The target is a bacterial anti-sigma factor antagonist, and the binder is a 112-residue nanobody. The site is largely helical, combining exposed hydrophobic side chains with small polar residues and several positive charges. All structures and binding effects described here come from modelling, and none is an experimental result.

Target sequence: MLNGDSIMEEKQINFTEKDINEVTVMCIKDERLDSRISHLYKQEFVKMKDAGIHDVVVDLSDVDFIDSSGLGSLLLGRRLFTADEGDLRIVGAHEKVSKMFEIAKLDRVFEFFDDLDSAVESFNEADV

Starting nanobody: EVQLVESGGGLVQAGGSLRLSCVASGINIANKILAWYRQPPGNERDWVATIIEGFTIYADSVKGRFTVSRDNAKNTLYLQMNSLEPEDTATYYCWDAKNDIWGQGTLVTVSS

Predicted starting complex, target first:
């Protein structure tokens, strides 16, 4: 149920998480990754770093909109994981969301993949 | 009406420094996606740097030499350019991504 009388205090985020070959895959289910919830995703990335996670794929397939705050949350996650010699890689960004990355020149920062298997396998490219 | 006005350009010798300003009106620059671009004479406009919240991203050609910052109280975006090279000669523009608005530009000439 809801957290008592705190309904106005916090928006909840909706994501799923799974491990594939020691890569953590976060599937964001929120349609909008914006200032309402970006701080909650920042907190999740900090939790992942604190748990020793550093090879992360974020699946944006269900995300229809992203703004500067949402981009900022992904940038924070990537900074945290690259500090531990990992990365945050992107799969599933649709045309509108992908355009925001291009406009911000974040296509030079993040690695993008068409499918989940390719993104997961990219963390082992040095062996293959 | 959104307006961006660049200033601070001029003639400088190689190895020198300049600070460009981009004063915004009609928008609050806090937490916006803003960028610097430059257009060398006779060439296409090239991306220089982007600022998103507290993150800055630079073109490889300017990393370590250029720094972007913003002053929210003055509603101004800055580009600090150090160790200037003749290849940095260009008209510099600031750009607001959301409204797709460009300033009129400020010319930087770096002589050898």
């Amino acid at each position: 149920m809801l957290n008592g009388d705190s309904i106005m205090e916090e928006k909840q985020i909706n994501f799923t998480e799974k491990d594939i070959n020691e890569v953590t895959v976060m599937c964001i289910k929120d349609e909008r990754l914006d200032s309402r919830i970006s701080h909650l995703y920042k907190q999740e990335f900090v939790k992942m770093k604190d748990a020793g996670i550093h090879d992360v794929v974020v699946d944006l397939s269900d995300v229809d909109f992203i703004d500067s705050s949402g981009l900022g949350s992904l940038l924070l996650g990537r900074r945290l994981f690259t500090a531990d010699e990992g990365d945050l890689r992107i799969v599933g960004a649709h045309e509108k969301v992908s355009k925001m990355f291009e406009i911000a020149k974040l296509d030079r920062v993040f690695e993008f993949f068409d499918d989940l298997d390719s993104a997961v396998e990219s963390f082992n490219e040095a062996d293959v | 009406e959104v307006q961006l006005v660049e200033s601070g350009g001029g003639l400088v010798q190689a190895g020198g420094s300049l600070r460009l300003s981009c004063v915004a009106s009609g928008i609050n620059i806090a937490n916006k996606i803003l960028a610097w671009y430059r257009q060398p004479p006779g060439n296409e406009r090239d991306w220089v740097a982007t600022i998103i919240e507290g993150f800055t991203i630079y073109a490889d050609s300017v990393k370590g030499r250029f720094t972007v910052s913003r002053d929210n109280a003055k509603n101004t975006l800055y580009l600090q350019m150090n160790s200037l090279e003749p290849e940095d000669t260009a008209t510099y523009y600031c750009w607001d991504a959301k409204n797709d608005i460009w300033g009129q530009g400020t010319l930087v000439t770096v002589s050898s």

Residues are numbered sequentially along each chain, not by an antibody scheme. The starting design is the initial running best.

Trial 1 puts isoleucine in place of Trp95 in CDR3, and predicted affinity falls sharply. The tryptophan rests against target Ile103, whereas the variant has no reliable placement on the target. A smaller, branched side chain probably cannot replace the broad ring.

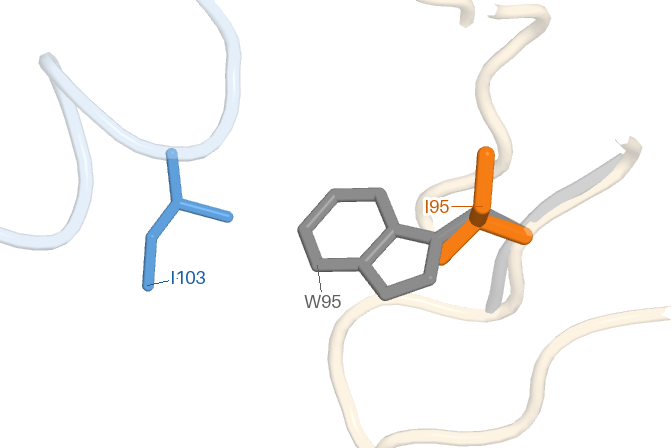
Isoleucine in place of Trp95 near target Ile103, overlaid on the earlier pose, with the old side chain gray, the new one orange and target residues blue. In every panel, a dashed line is a polar contact in that particular model; the text follows the consensus of the predictions, so the two can differ.

In trial 2, glycine in place of Asn31 in CDR1 is favored by the calculation. Both residues hydrogen-bond to target Ser68 through their backbone, so the contacts do not explain the gain, though glycine may let the loop settle more easily. This variant becomes the running best.

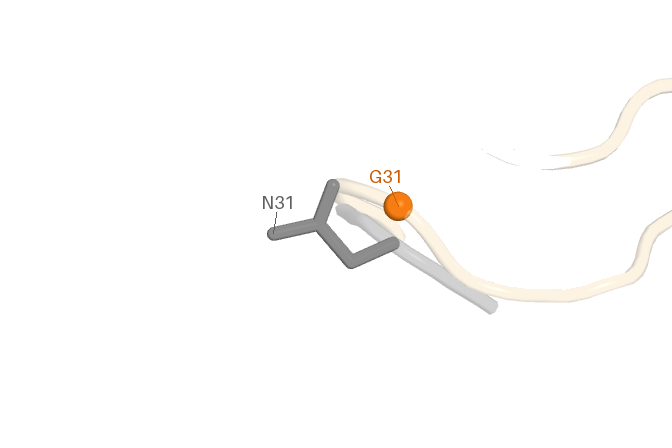
Glycine in place of Asn31, with no target residue close enough to be drawn.

Trial 3 tests asparagine in place of Phe55 in CDR2, with a strongly negative predicted effect. The phenyl ring covers target Leu75, Leu76 and Arg79, and without it the binding mode becomes uncertain. A short polar amide is probably a poor partner for the leucines.

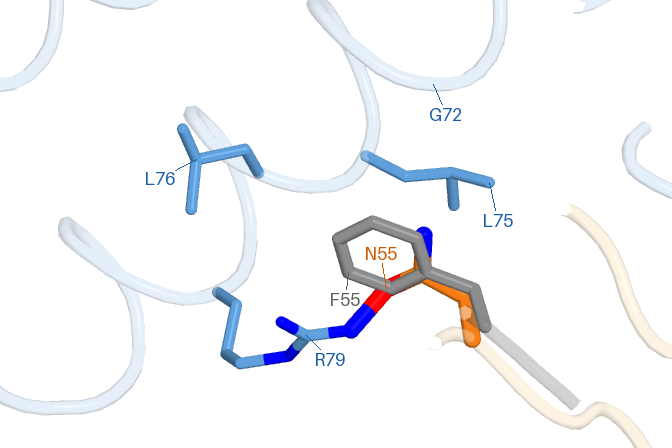
Asparagine in place of Phe55, with target Gly72, Leu75, Leu76 and Arg79.

With glutamate in place of Thr50 in CDR2, trial 4 shows a large fall in predicted affinity. Threonine sits against target Ala104, while the variant cannot be positioned with confidence. Burying a longer, charged side chain there is likely costly.

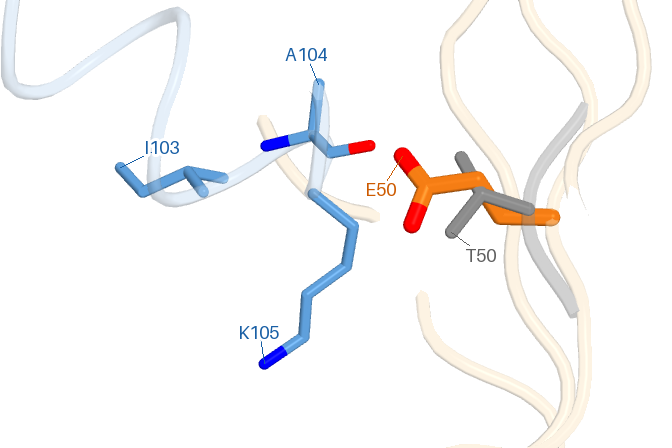
Glutamate in place of Thr50, overlaid on the earlier pose, with target Ile103, Ala104 and Lys105.

Trial 5 introduces tyrosine in place of Ile33 in CDR1, which the calculation strongly disfavors. Isoleucine touches target Ser68 and Ala104, but tyrosine yields no dependable model of the complex. The ring may be too bulky for this space.

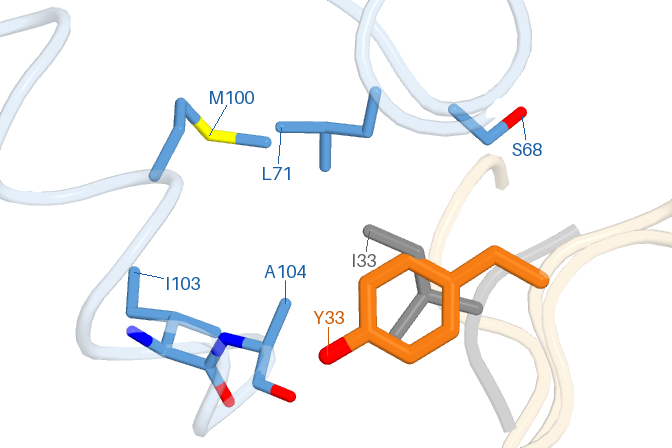
Tyrosine in place of Ile33, with target Ser68, Leu71, Met100, Ile103 and Ala104.

Trial 6 tries valine in place of Ile33, and predicted affinity again falls steeply. Valine keeps the contact with target Ala104 but loses Ser68, and a new hydrogen bond from binder Glu53 to target Ser69 does not compensate. Together with the tyrosine result, this suggests a space closely matched to isoleucine.

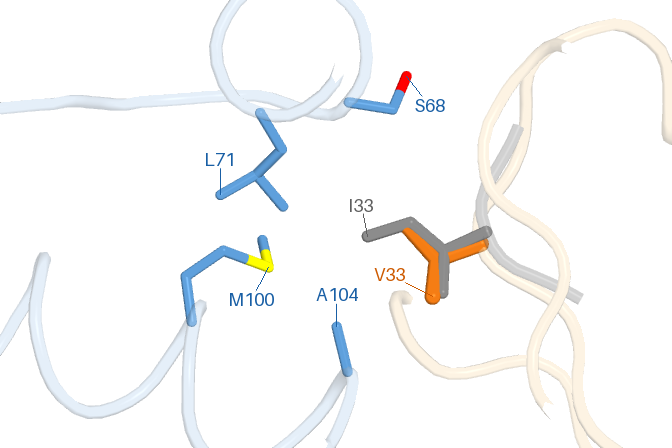
Valine in place of Ile33, with target Ser68, Leu71, Met100 and Ala104.

Trial 7 combines leucine in place of Lys32 in CDR1 with leucine in place of Ala97 in CDR3, and predicted affinity rises. Position 32 only grazes target Ser68, before and after. Where Ala97 scarcely reaches target Ile103, Leu97 lies against Met100, Ile103 and Ala104. This added hydrophobic contact is a plausible cause, although neither mutation is tested alone. Both enter the running best.

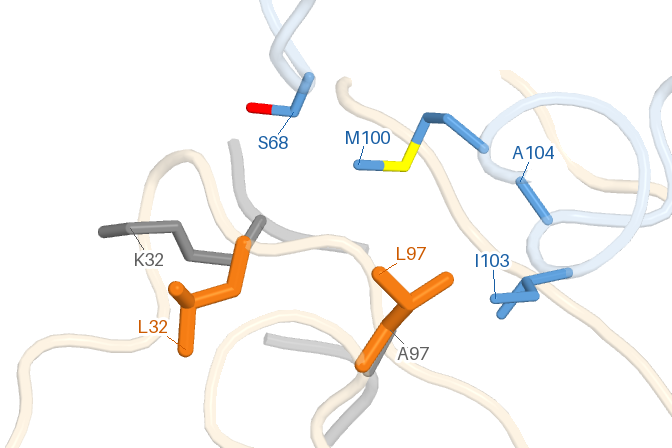
Leucines in place of Lys32 and Ala97, with target Ser68, Met100, Ile103 and Ala104.

For trial 8, tryptophan in place of Ile57 in CDR2, the predicted effect is positive. Isoleucine contacts target Leu106 and Val109. Tryptophan keeps these, extends to Leu75, Ala104 and Lys105, and hydrogen-bonds to the backbone of Ala104 and Lys105. Nearby, binder Ile52 trades its contact with target Leu106 for Leu71. A large nonpolar ring carrying a hydrogen-bond donor appears to suit this mix of leucines and exposed backbone. The mutation joins the running best.

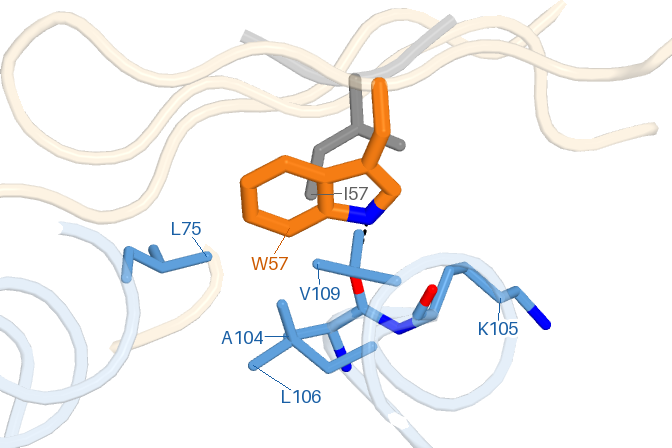
Tryptophan in place of Ile57, with target Leu75, Ala104, Lys105, Leu106 and Val109.

Trial 9 pairs aspartate in place of Gly54 with glutamate in place of Tyr58, both in CDR2, and predicted affinity is essentially unchanged. Asp54 forms a salt bridge with target Arg79, which glycine only brushes, while Glu58 loses the hydrogen bond that the Tyr58 backbone makes to target Arg108. The changes may cancel, or both may matter little. Neither is carried forward.

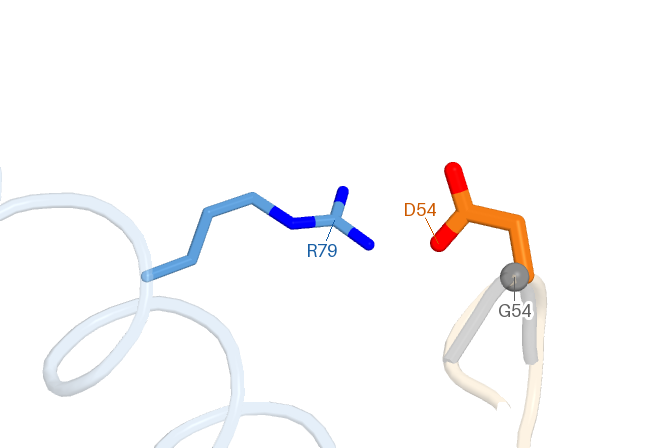
Aspartate in place of Gly54, with target Arg79.

In trial 10, leucine in place of Glu53 in CDR2 is disfavored by the calculation. Glutamate forms a salt bridge with target Lys42, whereas leucine makes only glancing contact with Ser68 and Gly72. The lost charge pair is the likely cost.

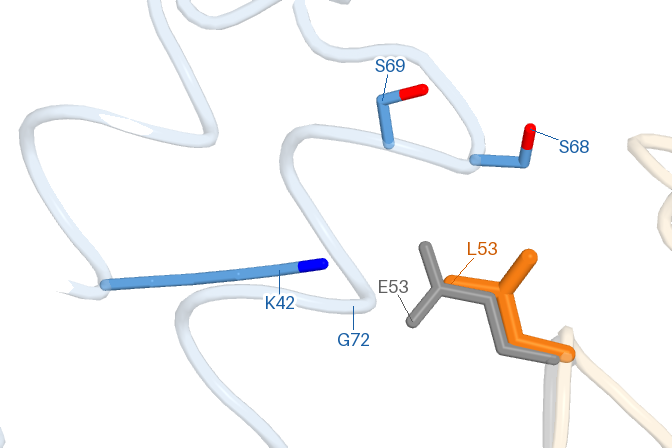
Leucine in place of Glu53, with target Lys42, Ser68, Ser69 and Gly72.

Trial 11 brings tyrosine in place of Gly31 and methionine in place of Glu53, and predicted affinity falls. Tyr31 retains the backbone hydrogen bond to target Ser68. Met53 lies along target Ser68, Ser69 and Gly72 but gives up the Lys42 salt bridge. Binder Trp57 also loses its packing against target Ala104, and Leu97 its contact with Met100. The cost cannot be assigned to either mutation alone.

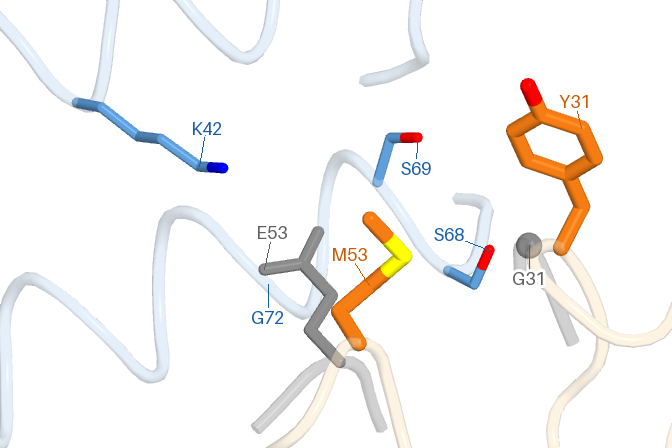
Tyrosine in place of Gly31 and methionine in place of Glu53, with target Lys42, Ser68, Ser69 and Gly72.

Tyrosine in place of Glu53 and aspartate in place of Tyr58 give a negative predicted effect in trial 12. Tyr53 hydrogen-bonds to target Ser69 and contacts Ser69 and Gly72, while Asp58 preserves the backbone bond to Arg108. Binder Ile52 loses touch with target Leu75. Other changes may contribute, but all three variants at position 53 lack the Lys42 salt bridge, which suggests that neutral contacts do not replace it.

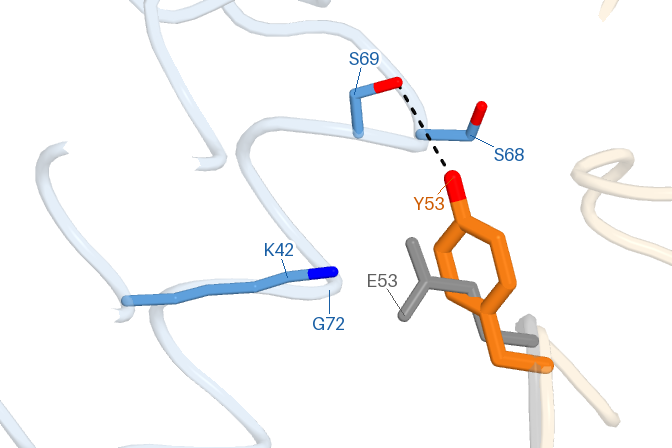
Tyrosine in place of Glu53, with target Lys42, Ser68, Ser69 and Gly72.

Trial 13 sets tryptophan in place of Ile52 in CDR2, and the calculation disfavors it heavily. Isoleucine fits against target Ser68, Leu71 and Leu75, whereas the variant finds no convincing position on the target. The much larger ring probably crowds the helix.

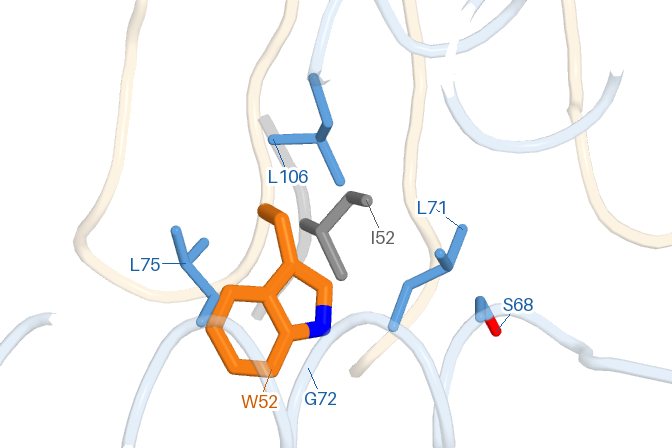
Tryptophan in place of Ile52, with target Ser68, Leu71, Gly72, Leu75 and Leu106.

With serine in place of Gly31 and valine in place of Trp57, trial 14 shows a steep fall in predicted affinity. Ser31 keeps the backbone bond to target Ser68. Val57 reaches only target Arg108 and Val109, giving up the ring's broad coverage and hydrogen bonds, while binder Thr50 gains packing against target Ala104. Losing the ring plausibly contributes, but this trial cannot separate the mutations.

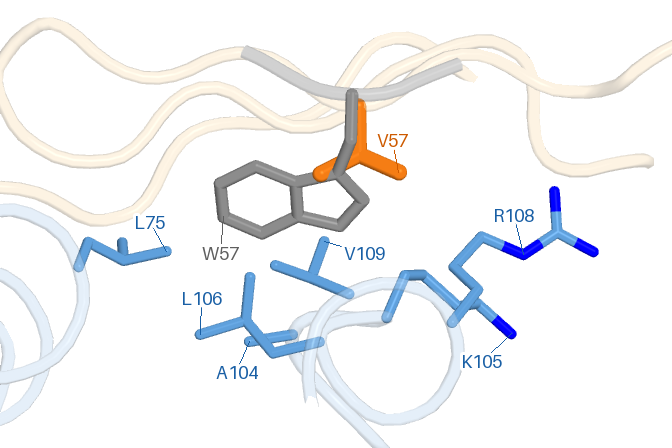
Valine in place of Trp57, with target Leu75, Ala104, Lys105, Leu106, Arg108 and Val109.

Trial 15 tests methionine in place of Phe55, and the predicted effect is strongly negative. As with asparagine, a well-defined complex is lost along with the ring that covers target Leu75, Leu76 and Arg79. Since methionine is also hydrophobic, the flat, rigid shape of phenylalanine seems to matter.

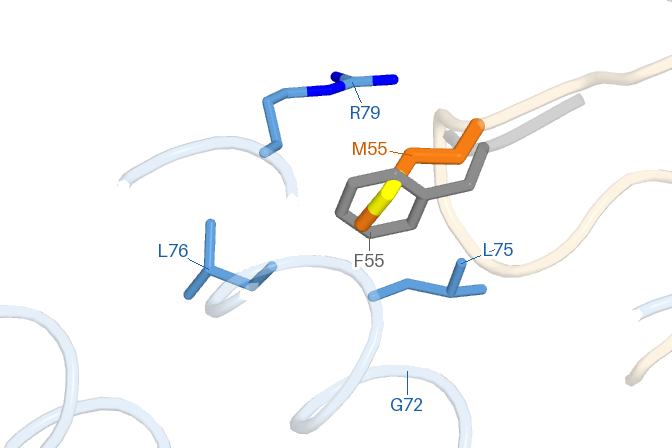
Methionine in place of Phe55, with target Gly72, Leu75, Leu76 and Arg79.

In trial 16, methionine in place of Phe55 together with lysine in place of Leu97 is strongly disfavored by the calculation. The modelled placement is again unreliable. Lysine would bring a charge to where leucine meets target Met100, Ile103 and Ala104, but Met55 alone is so damaging that the lysine's effect cannot be judged.

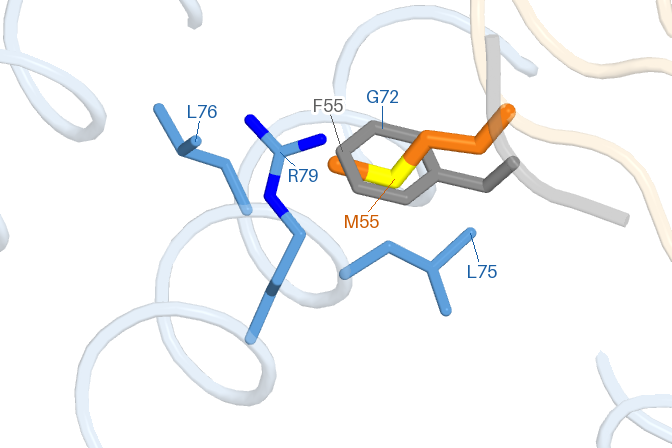
Methionine in place of Phe55, with target Gly72, Leu75, Leu76 and Arg79.

Trial 17 puts valine in place of Trp57 on its own, and predicted affinity falls. Valine again touches only target Arg108 and Val109 and lacks the tryptophan's hydrogen bonds, although binder Ile52 regains contact with target Leu106. The fall is smaller than in trial 14, suggesting that Ser31 adds a cost there that its unchanged backbone bond does not explain.

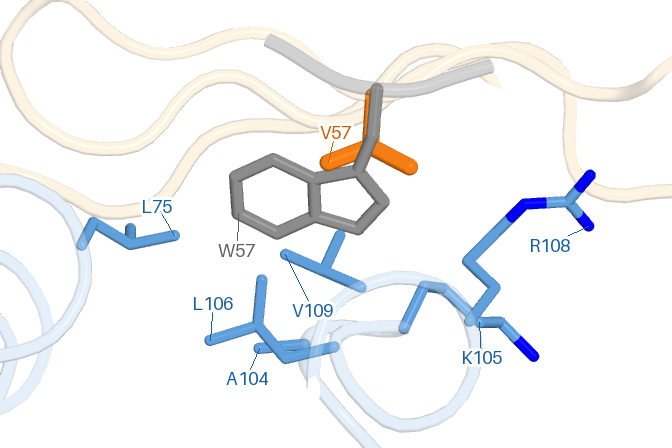
Valine in place of Trp57, with target Leu75, Ala104, Lys105, Leu106, Arg108 and Val109.

The overall best is the design from trial 8, carrying Gly31, Leu32, Trp57 and Leu97. Its predicted affinity is far above that of the start, and its interface is modelled with confidence.

Final nanobody: EVQLVESGGGLVQAGGSLRLSCVASGINIAGLILAWYRQPPGNERDWVATIIEGFTWYADSVKGRFTVSRDNAKNTLYLQMNSLEPEDTATYYCWDLKNDIWGQGTLVTVSS

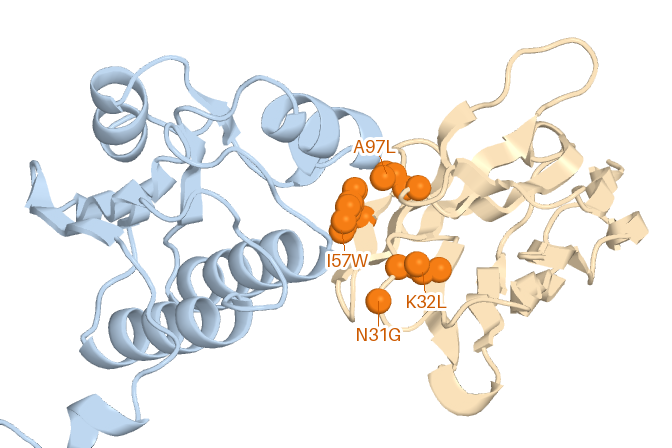
The final complex, with the target pale blue, the binder pale orange and side chains that differ from the start as orange spheres.

Against this target, the predictions favor closely fitted hydrophobic side chains with specific charge pairs. Aromatic rings carry much of the interface: binder Phe55 over target Leu75, Leu76 and Arg79, Trp95 against Ile103, and Trp57 across Leu75, Ala104, Lys105, Leu106 and Val109. Isoleucine suits binder positions 33 and 52, and threonine suits position 50, where it hydrogen-bonds to the target's Ala104 backbone. Glycine is preferred at 31, and leucine at 97 is favored at least in combination with Leu32.

The predictions also favor keeping binder Glu53 paired with target Lys42. Framework Trp47, against target Lys105 and Arg108, and Asp60, in a salt bridge with Arg108, complete the modelled interface but are not varied. The changes to avoid are removing the rings at 55, 57 or 95, adding bulk at 33 or 52, shortening Ile33, placing glutamate at 50 and neutralizing position 53.